# Designing a minibinder against a Nitrospirota DUF4412 protein

The starting design is a 66-residue, three-helix minibinder. Its target is a DUF4412 domain-containing protein from a Nitrospirota bacterium.

Target sequence: MQQFWSVLAIVVMSWPSVSSAFTLEFSAEQTVRKGAQSMRGKIYFQPDRWRVEMASPDGPKVAIHRLDKAVTWLLLPNKTYVELPFRFDQITQVAPKLEGEVGRKRVGKEQVGGRPTEKYEVTVEVNGRKQIMYQWVAQDIQFAMKTASADGSWESAYAYVNLGKQPAYLFEIPAGYTKVPMQR

Starting binder: SYRRYLDILSRIDESKFDDLQKEVYKALKVVYEWNLLNFQVANGGADADDFSDPAIDDYLEELLLG

Backbone model:
């Protein structure tokens, strides 16, 4: 239990905050790719709960993760939903720092997701081996707009990043939805 | 492991599902594909993840195999 909680908590806990009264909340569109596989989704984030609207060929799929309740809700057509009795953790890398980072150097500037960013060549240690990655940071909001491998084999990029309070209704079951049983 | 969850889903014959079961199956597949891909990218392009929770494994098998 500790190893997965610790990884998520470290990423969330390392975000800068201006006071103890503020928490990290944001919405953004994310595109993630590894090789030929690519996915796009919209993320609404609060501590201990988040919503992901994932693009798919037959329409968006929506998951609402409630870490505070240890459940994930999957919204279905016809105003129905299912409840999974456990939580699904998403690893989100939005801090201007990579897991395993040992150093970085600024190598340029670039527009990413409609924002000016500074591009960094980042040295990270993965499984005891050093490798080079790139990270594009919007310095005005301290947000990693893009992270990519040096060889082009994978990347994650954000667009339409809005920092700030997210409306509470996004993390609740919508009005008129009926819970349906998982098959048993 | 999200890869293991997707493997469980792939062993189910969805042609026997009613309309609701098909929607649940499709939503689970998309969510687990999303989680696996994000895990891989967050871990330097790793091919597999070490995530495992026996309670999650048992629940998904119960849900999908019946």
């Amino acid at each position: 239990m500790q190893q997965f909680w610790s990884v998520l908590a470290i990423v969330v806990m390392s975000w800068p905050s201006v006071s103890s009264a503020f928490t990290l909340e944001f919405s953004a569109e994310q595109t993630v790719r590894k090789g030929a596989q690519s996915m796009r989704g919209k993320i609404y984030f609060q501590p201990d709960r988040w919503r992901v609207e994932m693009a798919s060929p037959d329409g968006p799929k929506v998951a609402i993760h409630r870490l505070d309740k240890a459940v994930t809700w999957l919204l279905l057509p016809n105003k129905t939903y299912v409840e999974l009795p456990f939580r699904f953790d998403q690893i989100t890398q939005v801090a201007p720092k990579l897991e395993g980072e040992v150093g970085r150097k600024r190598v340029g500037k670039e527009q990413v997701g409609g924002r000016p960013t500074e591009k960094y060549e980042v040295t990270v240690e993965v499984n005891g081996r050093k490798q080079i990655m790139y990270q594009w940071v919007a310095q005005d909001i301290q947000f990693a707009m893009k992270t990519a491998s040096a060889d082009g084999s994978w990347e994650s990029a954000y667009a339409y990043v809005n920092l700030g309070k997210q409306p509470a209704y996004l993390f609740e079951i919508p009005a008129g939805y009926t819970k349906v049983p998982m098959q048993r | 492991s999200y890869r293991r969850y997707l493997d469980i889903l792939s062993r189910i014959d969805e042609s026997k599902f009613d309309d609701l079961q098909k929607e649940v199956y499709k939503a689970l597949k998309v969510v687990y594909e999303w989680n696996l891909l994000n895990f891989q990218v967050a871990n330097g392009g790793a091919d597999a993840d070490d995530f495992s929770d026996p309670a999650i494994d048992d629940y998904l098998e119960e849900l999908l195999l019946g």

The binder's second helix lies across the target's strands, with W34 nestled among target residues including V32, M39, I43, V52 and M54. Its third helix rests near target L84. All structures and changes in binding here are computed, not measured.

Each trial is compared with the working design, the best so far. Residues belong to the binder unless marked as the target's.

## Trial 1

Problem: Choose one label for the predicted effect of L28K, N38V and A42S: beneficial, detrimental or neutral.

Solution: Strongly detrimental. In helix 2, L28 lay against target L74 and L84, N38 hydrogen-bonded to target Q30, and A42 touched target I91. The variant cannot be placed reliably. Burying a charge and removing a hydrogen bond are plausible, unseparated causes. The starting design stays.

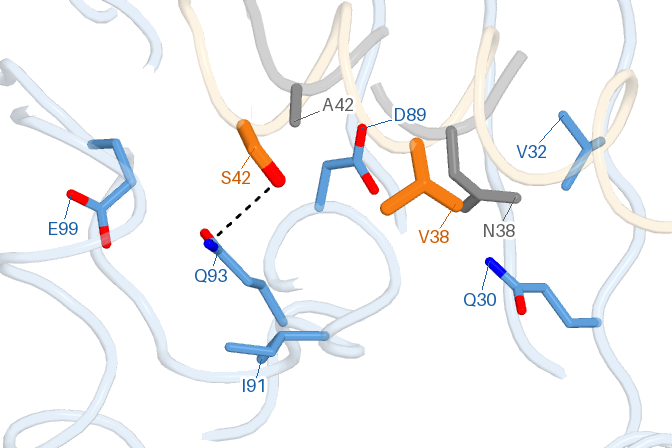
A42S and N38V near target Q30 and I91, with old side chains gray, new ones orange and target residues blue. Throughout, dashed lines are the polar contacts of just the one model drawn; some don't hold up in repeat predictions, and the text doesn't count them.

## Trial 2

Problem: A quick check on A27V with V31T: predicted gain, loss or wash?

Solution: Gain. In helix 2, A27 only grazed target K61, L74 and L76, whereas the larger valine settles against them, probably filling spare room. T31 keeps the contact with target M54 and adds target L74. Both substitutions enter the working design.

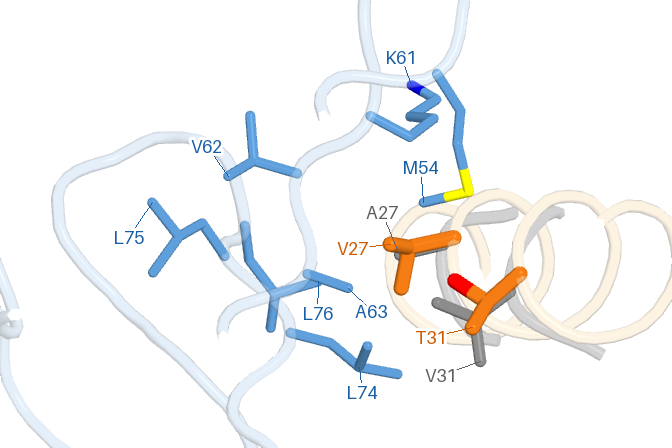
A27V and V31T beside target M54, K61, L74 and L76.

## Trial 3

Problem: How are V30F and Y59F expected to affect recognition of the target?

Solution: Predicted recognition suffers. F30 adds target M39 and S56 to valine's partners, target M54 and K61. In helix 3, F59 still meets target M182. However, the binder shifts and Y2 loses its hydrogen bonds to target R87 and D89. Neither substitution can be blamed alone, and neither is kept.

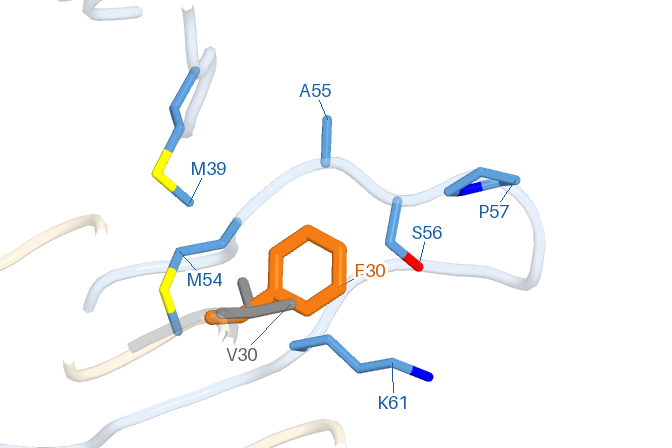
V30F among target M39, M54, S56 and K61.

## Trial 4

Problem: Are L20F, L37F and G45A together predicted to be beneficial, detrimental or neutral?

Solution: Strongly detrimental. F20 presses closer to target L76 and V180, F37 trades target Q37 for target R33, and loop residue A45 only brushes the target. Y2 loses its hydrogen bonds, but the contacts do not explain so large a drop. All three are discarded.

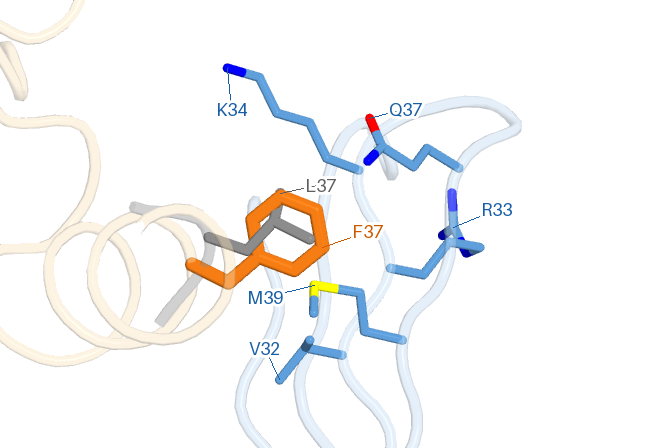
L37F beside target V32, R33, K34 and M39.

## Trial 5

Problem: Do V41D and D53V give a modelled gain, loss or wash?

Solution: Loss. V41 sat against target T147, W154, E155 and S156; aspartate holds no lasting contact, perhaps because its charge prefers water. Loop position 53 moves from target P85 to target R87 as the binder shifts. The working design stands.

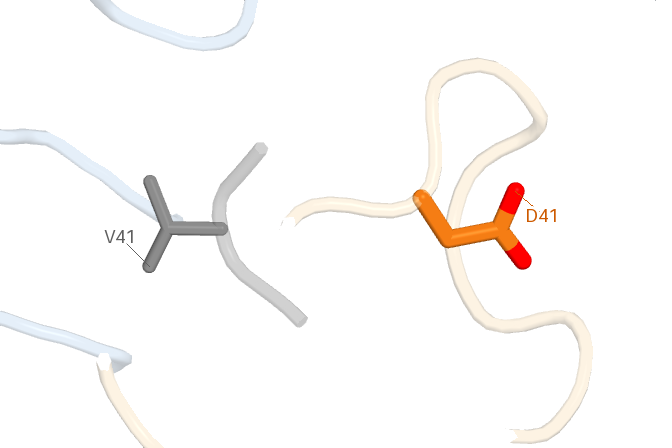
V41D, with the old binder overlaid on the new pose and no target residue close enough to draw.

## Trial 6

Problem: What should F39P and Q40N do to recognition?

Solution: Recognition is predicted to weaken. F39 leaned on target D89 and Q40 on target W154, while their replacements make only glancing contacts. Proline may also distort helix 2, since it lacks a backbone hydrogen-bond donor. Neither is retained.

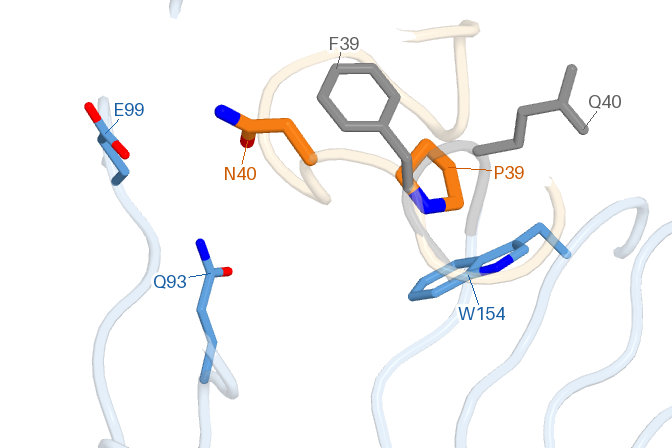
Q40N and F39P near target Q93, E99 and W154, with the old binder overlaid on the new pose.

## Trial 7

Problem: Label the computed effect of F17L, V30F and Q40M: beneficial, detrimental or neutral.

Solution: Beneficial. F30 again spans target M39, M54, S56 and K61. M40 keeps target W154 and adds target K34, whose long hydrocarbon stem could suit methionine. Loop position 17 has no stable contact either way. All three are carried forward. V30F also appeared in a losing pair, so its companions or the pose evidently matter.

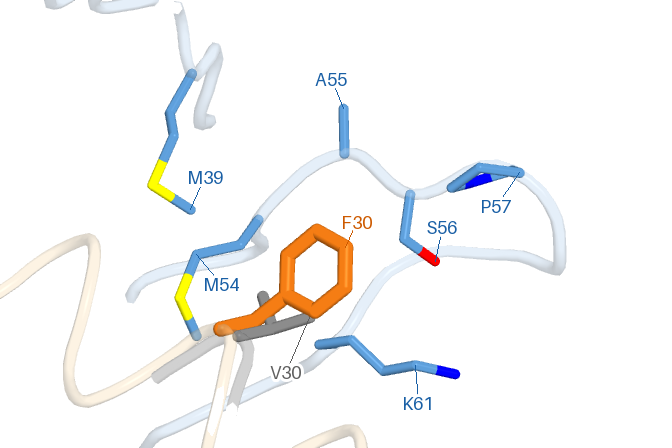
V30F against target M39, M54, S56 and K61.

## Trial 8

Problem: T31L with F51T: predicted gain, loss or wash?

Solution: Loss. L31 leaves target L74 for target M54, A63, H65 and F88, and the binder shifts, possibly to accommodate its bulk. In the loop, threonine gives up the contact F51 made with target R87. Both are dropped.

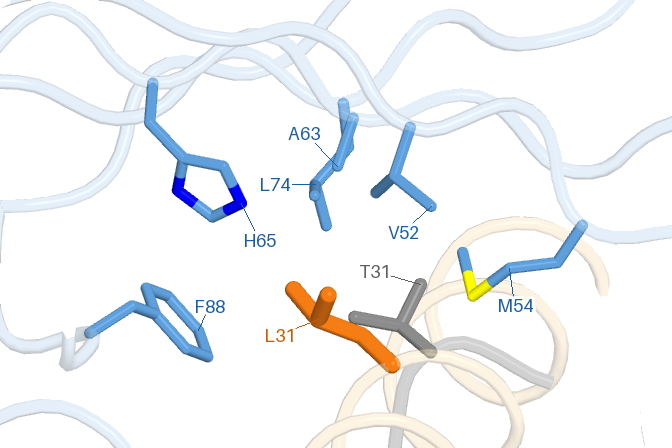
T31L among target M54, A63, H65, L74 and F88.

## Trial 9

Problem: How does modelled recognition respond to Y2Q and F39I?

Solution: It suffers. In helix 1, Y2 both touched and hydrogen-bonded to target R87 and D89; glutamine does neither. Position 39 moves from target D89 to target I91. Either change could be responsible, and the working design is unchanged.

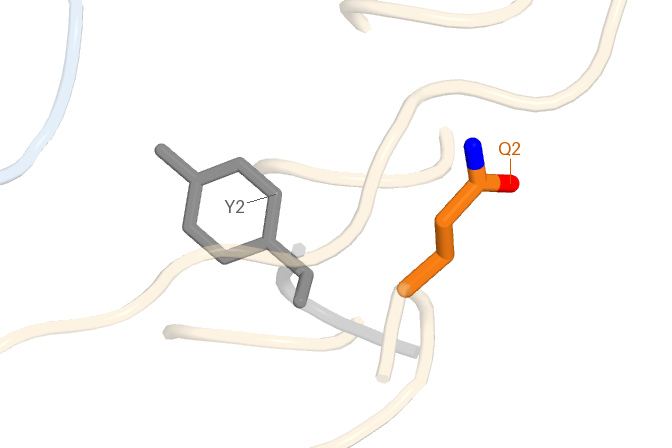
Y2Q, with the old binder overlaid on the new pose and no target residue near enough to show.

## Trial 10

Problem: Which prediction fits N35F with F51M: beneficial, detrimental or neutral?

Solution: Detrimental. F35 reaches target F88, Q90 and I91 but cannot make asparagine's hydrogen bond to target Q90. M51 lets go of target R87, and the pose changes. Both replacements of F51 so far lose that contact, suggesting its ring suits arginine's flat face. Neither substitution is kept.

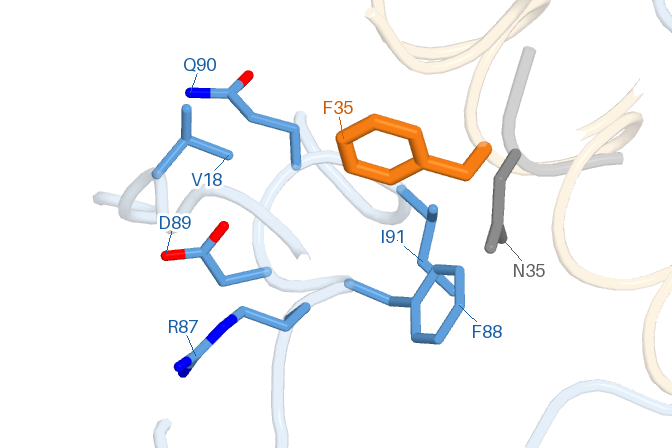
N35F beside target F88, Q90 and I91.

## Trial 11

Problem: Is the computed result of L37Q and D53E a gain, loss or wash?

Solution: Wash. L37 touched target V32, K34, Q37 and M39, and glutamine keeps only the first. The longer E53 reaches target R87, perhaps compensating. The working design stays.

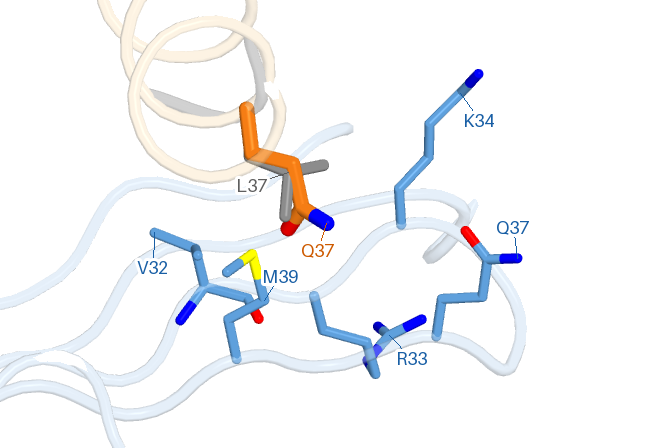
L37Q near target V32, K34, Q37 and M39.

## Trial 12

Problem: What effect on recognition is expected from W34T and F51E?

Solution: Predicted recognition falls sharply. W34 filled a broad, largely hydrophobic patch on the target's strands, whereas threonine just skims target M39. E51 swaps side-chain packing against target R87 for a backbone hydrogen bond. The vacated patch is the likelier cause. Both are rejected.

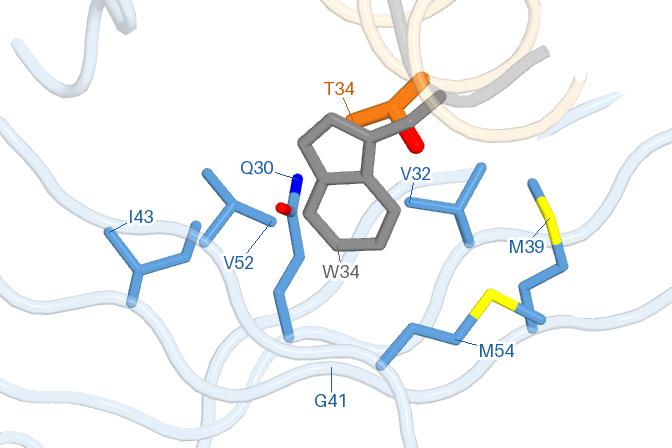
W34T among target V32, M39, I43, V52 and M54.

## Trial 13

Problem: Classify the modelled effect of Y2R and D53E as beneficial, detrimental or neutral.

Solution: Neutral. R2 loses tyrosine's hold on target R87 and D89, while E53 forms a salt bridge with target R87. These may offset each other, or Y2 may contribute little. Neither is adopted.

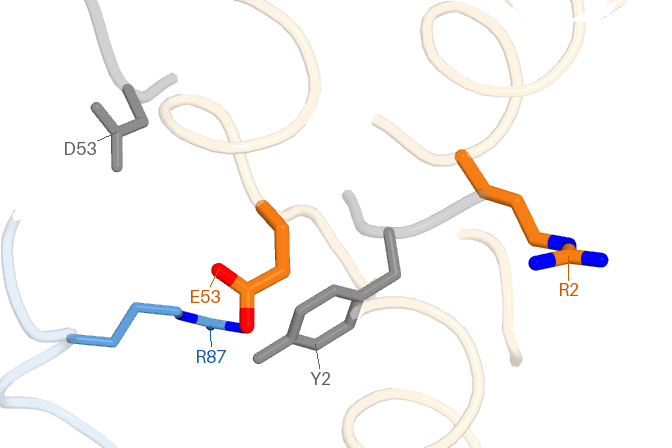
Y2R and D53E with target R87, the old binder overlaid on the new pose.

## Trial 14

Problem: N38Q with D53Y: expected gain, loss or wash?

Solution: Gain. Q38 preserves the hydrogen bond to target Q30. D53 merely skirted target L84 and P85, but tyrosine lies against target R87 and Q90 and hydrogen-bonds to the latter. Combining a ring with a polar group probably suits this site, even though Y2 loses its hydrogen bonds. Both join the working design.

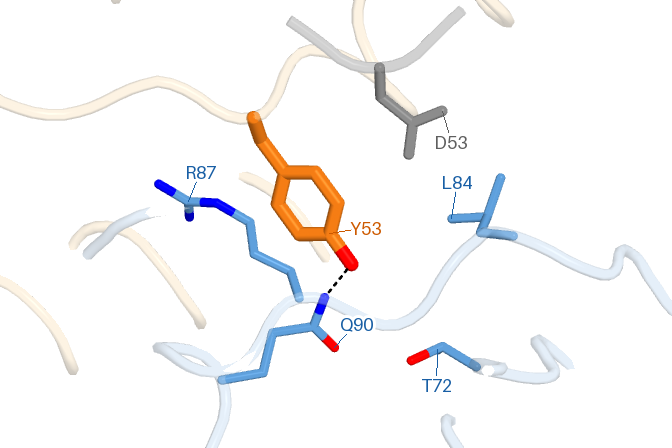
D53Y near target L84, R87 and Q90, with the old binder overlaid on the new pose.

## Trial 15

Problem: How do M40N and S52D change predicted recognition?

Solution: It suffers greatly. The shorter N40 keeps target K34 but loses target W154, as it did in trial 6. D52 loses the backbone hydrogen bond that S52 made to target R87. Weakening two separate footholds may explain the drop. Both are discarded.

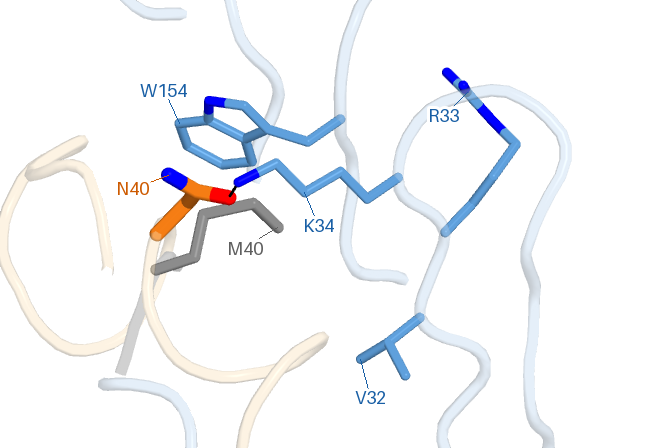
M40N near target K34 and W154.

## Trial 16

Problem: Pick a label for the predicted effect of F39H, Y53R and A55L: beneficial, detrimental or neutral.

Solution: Strongly detrimental. H39 gains a hydrogen bond to target D89, but R53 abandons target R87 and Q90, perhaps through repulsion between arginines. In helix 3, L55 loses alanine's contact with target P85, and the binder shifts. None is carried forward.

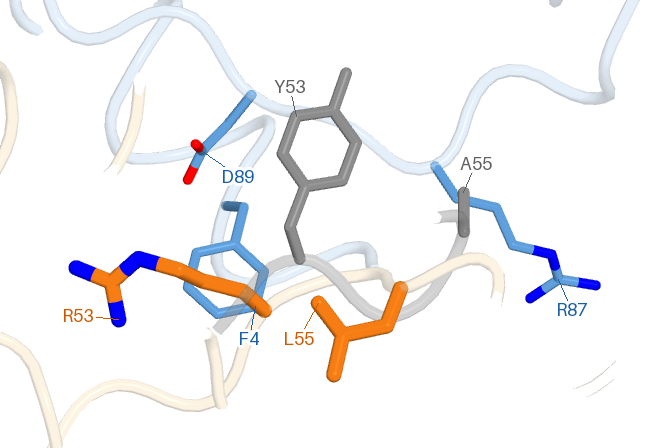
Y53R and A55L near target R87 and D89, with the old binder overlaid on the new pose.

## Trial 17

Problem: Do L36F, Q38N and G44P amount to a predicted gain, loss or wash?

Solution: Wash. F36 newly brushes target Q37, and N38 still hydrogen-bonds to target Q30. Loop residue P44 rests on target W154, which glycine only grazed, but M40 loses that same partner, possibly cancelling the benefit. The working design remains.

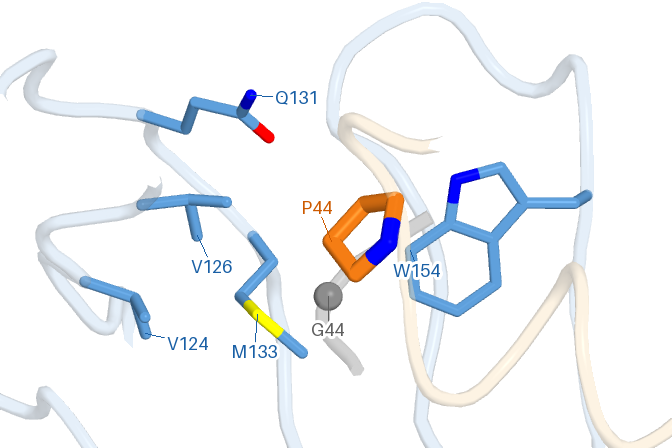
G44P near target V124, V126, Q131, M133 and W154.

## What the target wants from a binder

The best design comes from trial 14 and is predicted to bind far better than the start, with a confidently modelled interface. It carries F17L, A27V, V30F, V31T, N38Q, Q40M and D53Y.

Final binder: SYRRYLDILSRIDESKLDDLQKEVYKVLKFTYEWNLLQFMVANGGADADDFSYPAIDDYLEELLLG

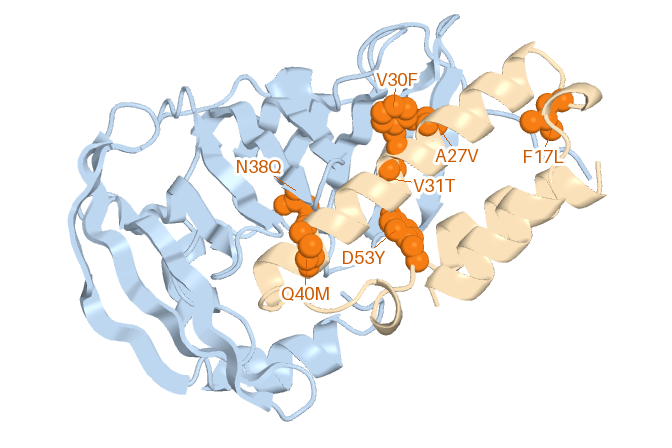
The final complex, with the target pale blue, the binder pale orange and side chains that differ from the start as orange spheres.

Because substitutions came in groups, individual preferences are inferences. The predictions favor a largely hydrophobic face on helix 2, centred on a big aromatic at 34, with F30 beside it and compact V27 and T31 against target L74. Around target W154, they favor a long side chain at 40 and a nonpolar one at 41. Position 38 suits either amide for hydrogen bonding to target Q30. In the following loop, aromatics at 51 and 53 flank S52 and meet target R87, with Y53 also hydrogen-bonding to target Q90.

The predictions argue against shrinking W34, placing charges at 28 or 41, shortening position 40 to asparagine, putting proline at 39, or setting arginine at 53 near target R87.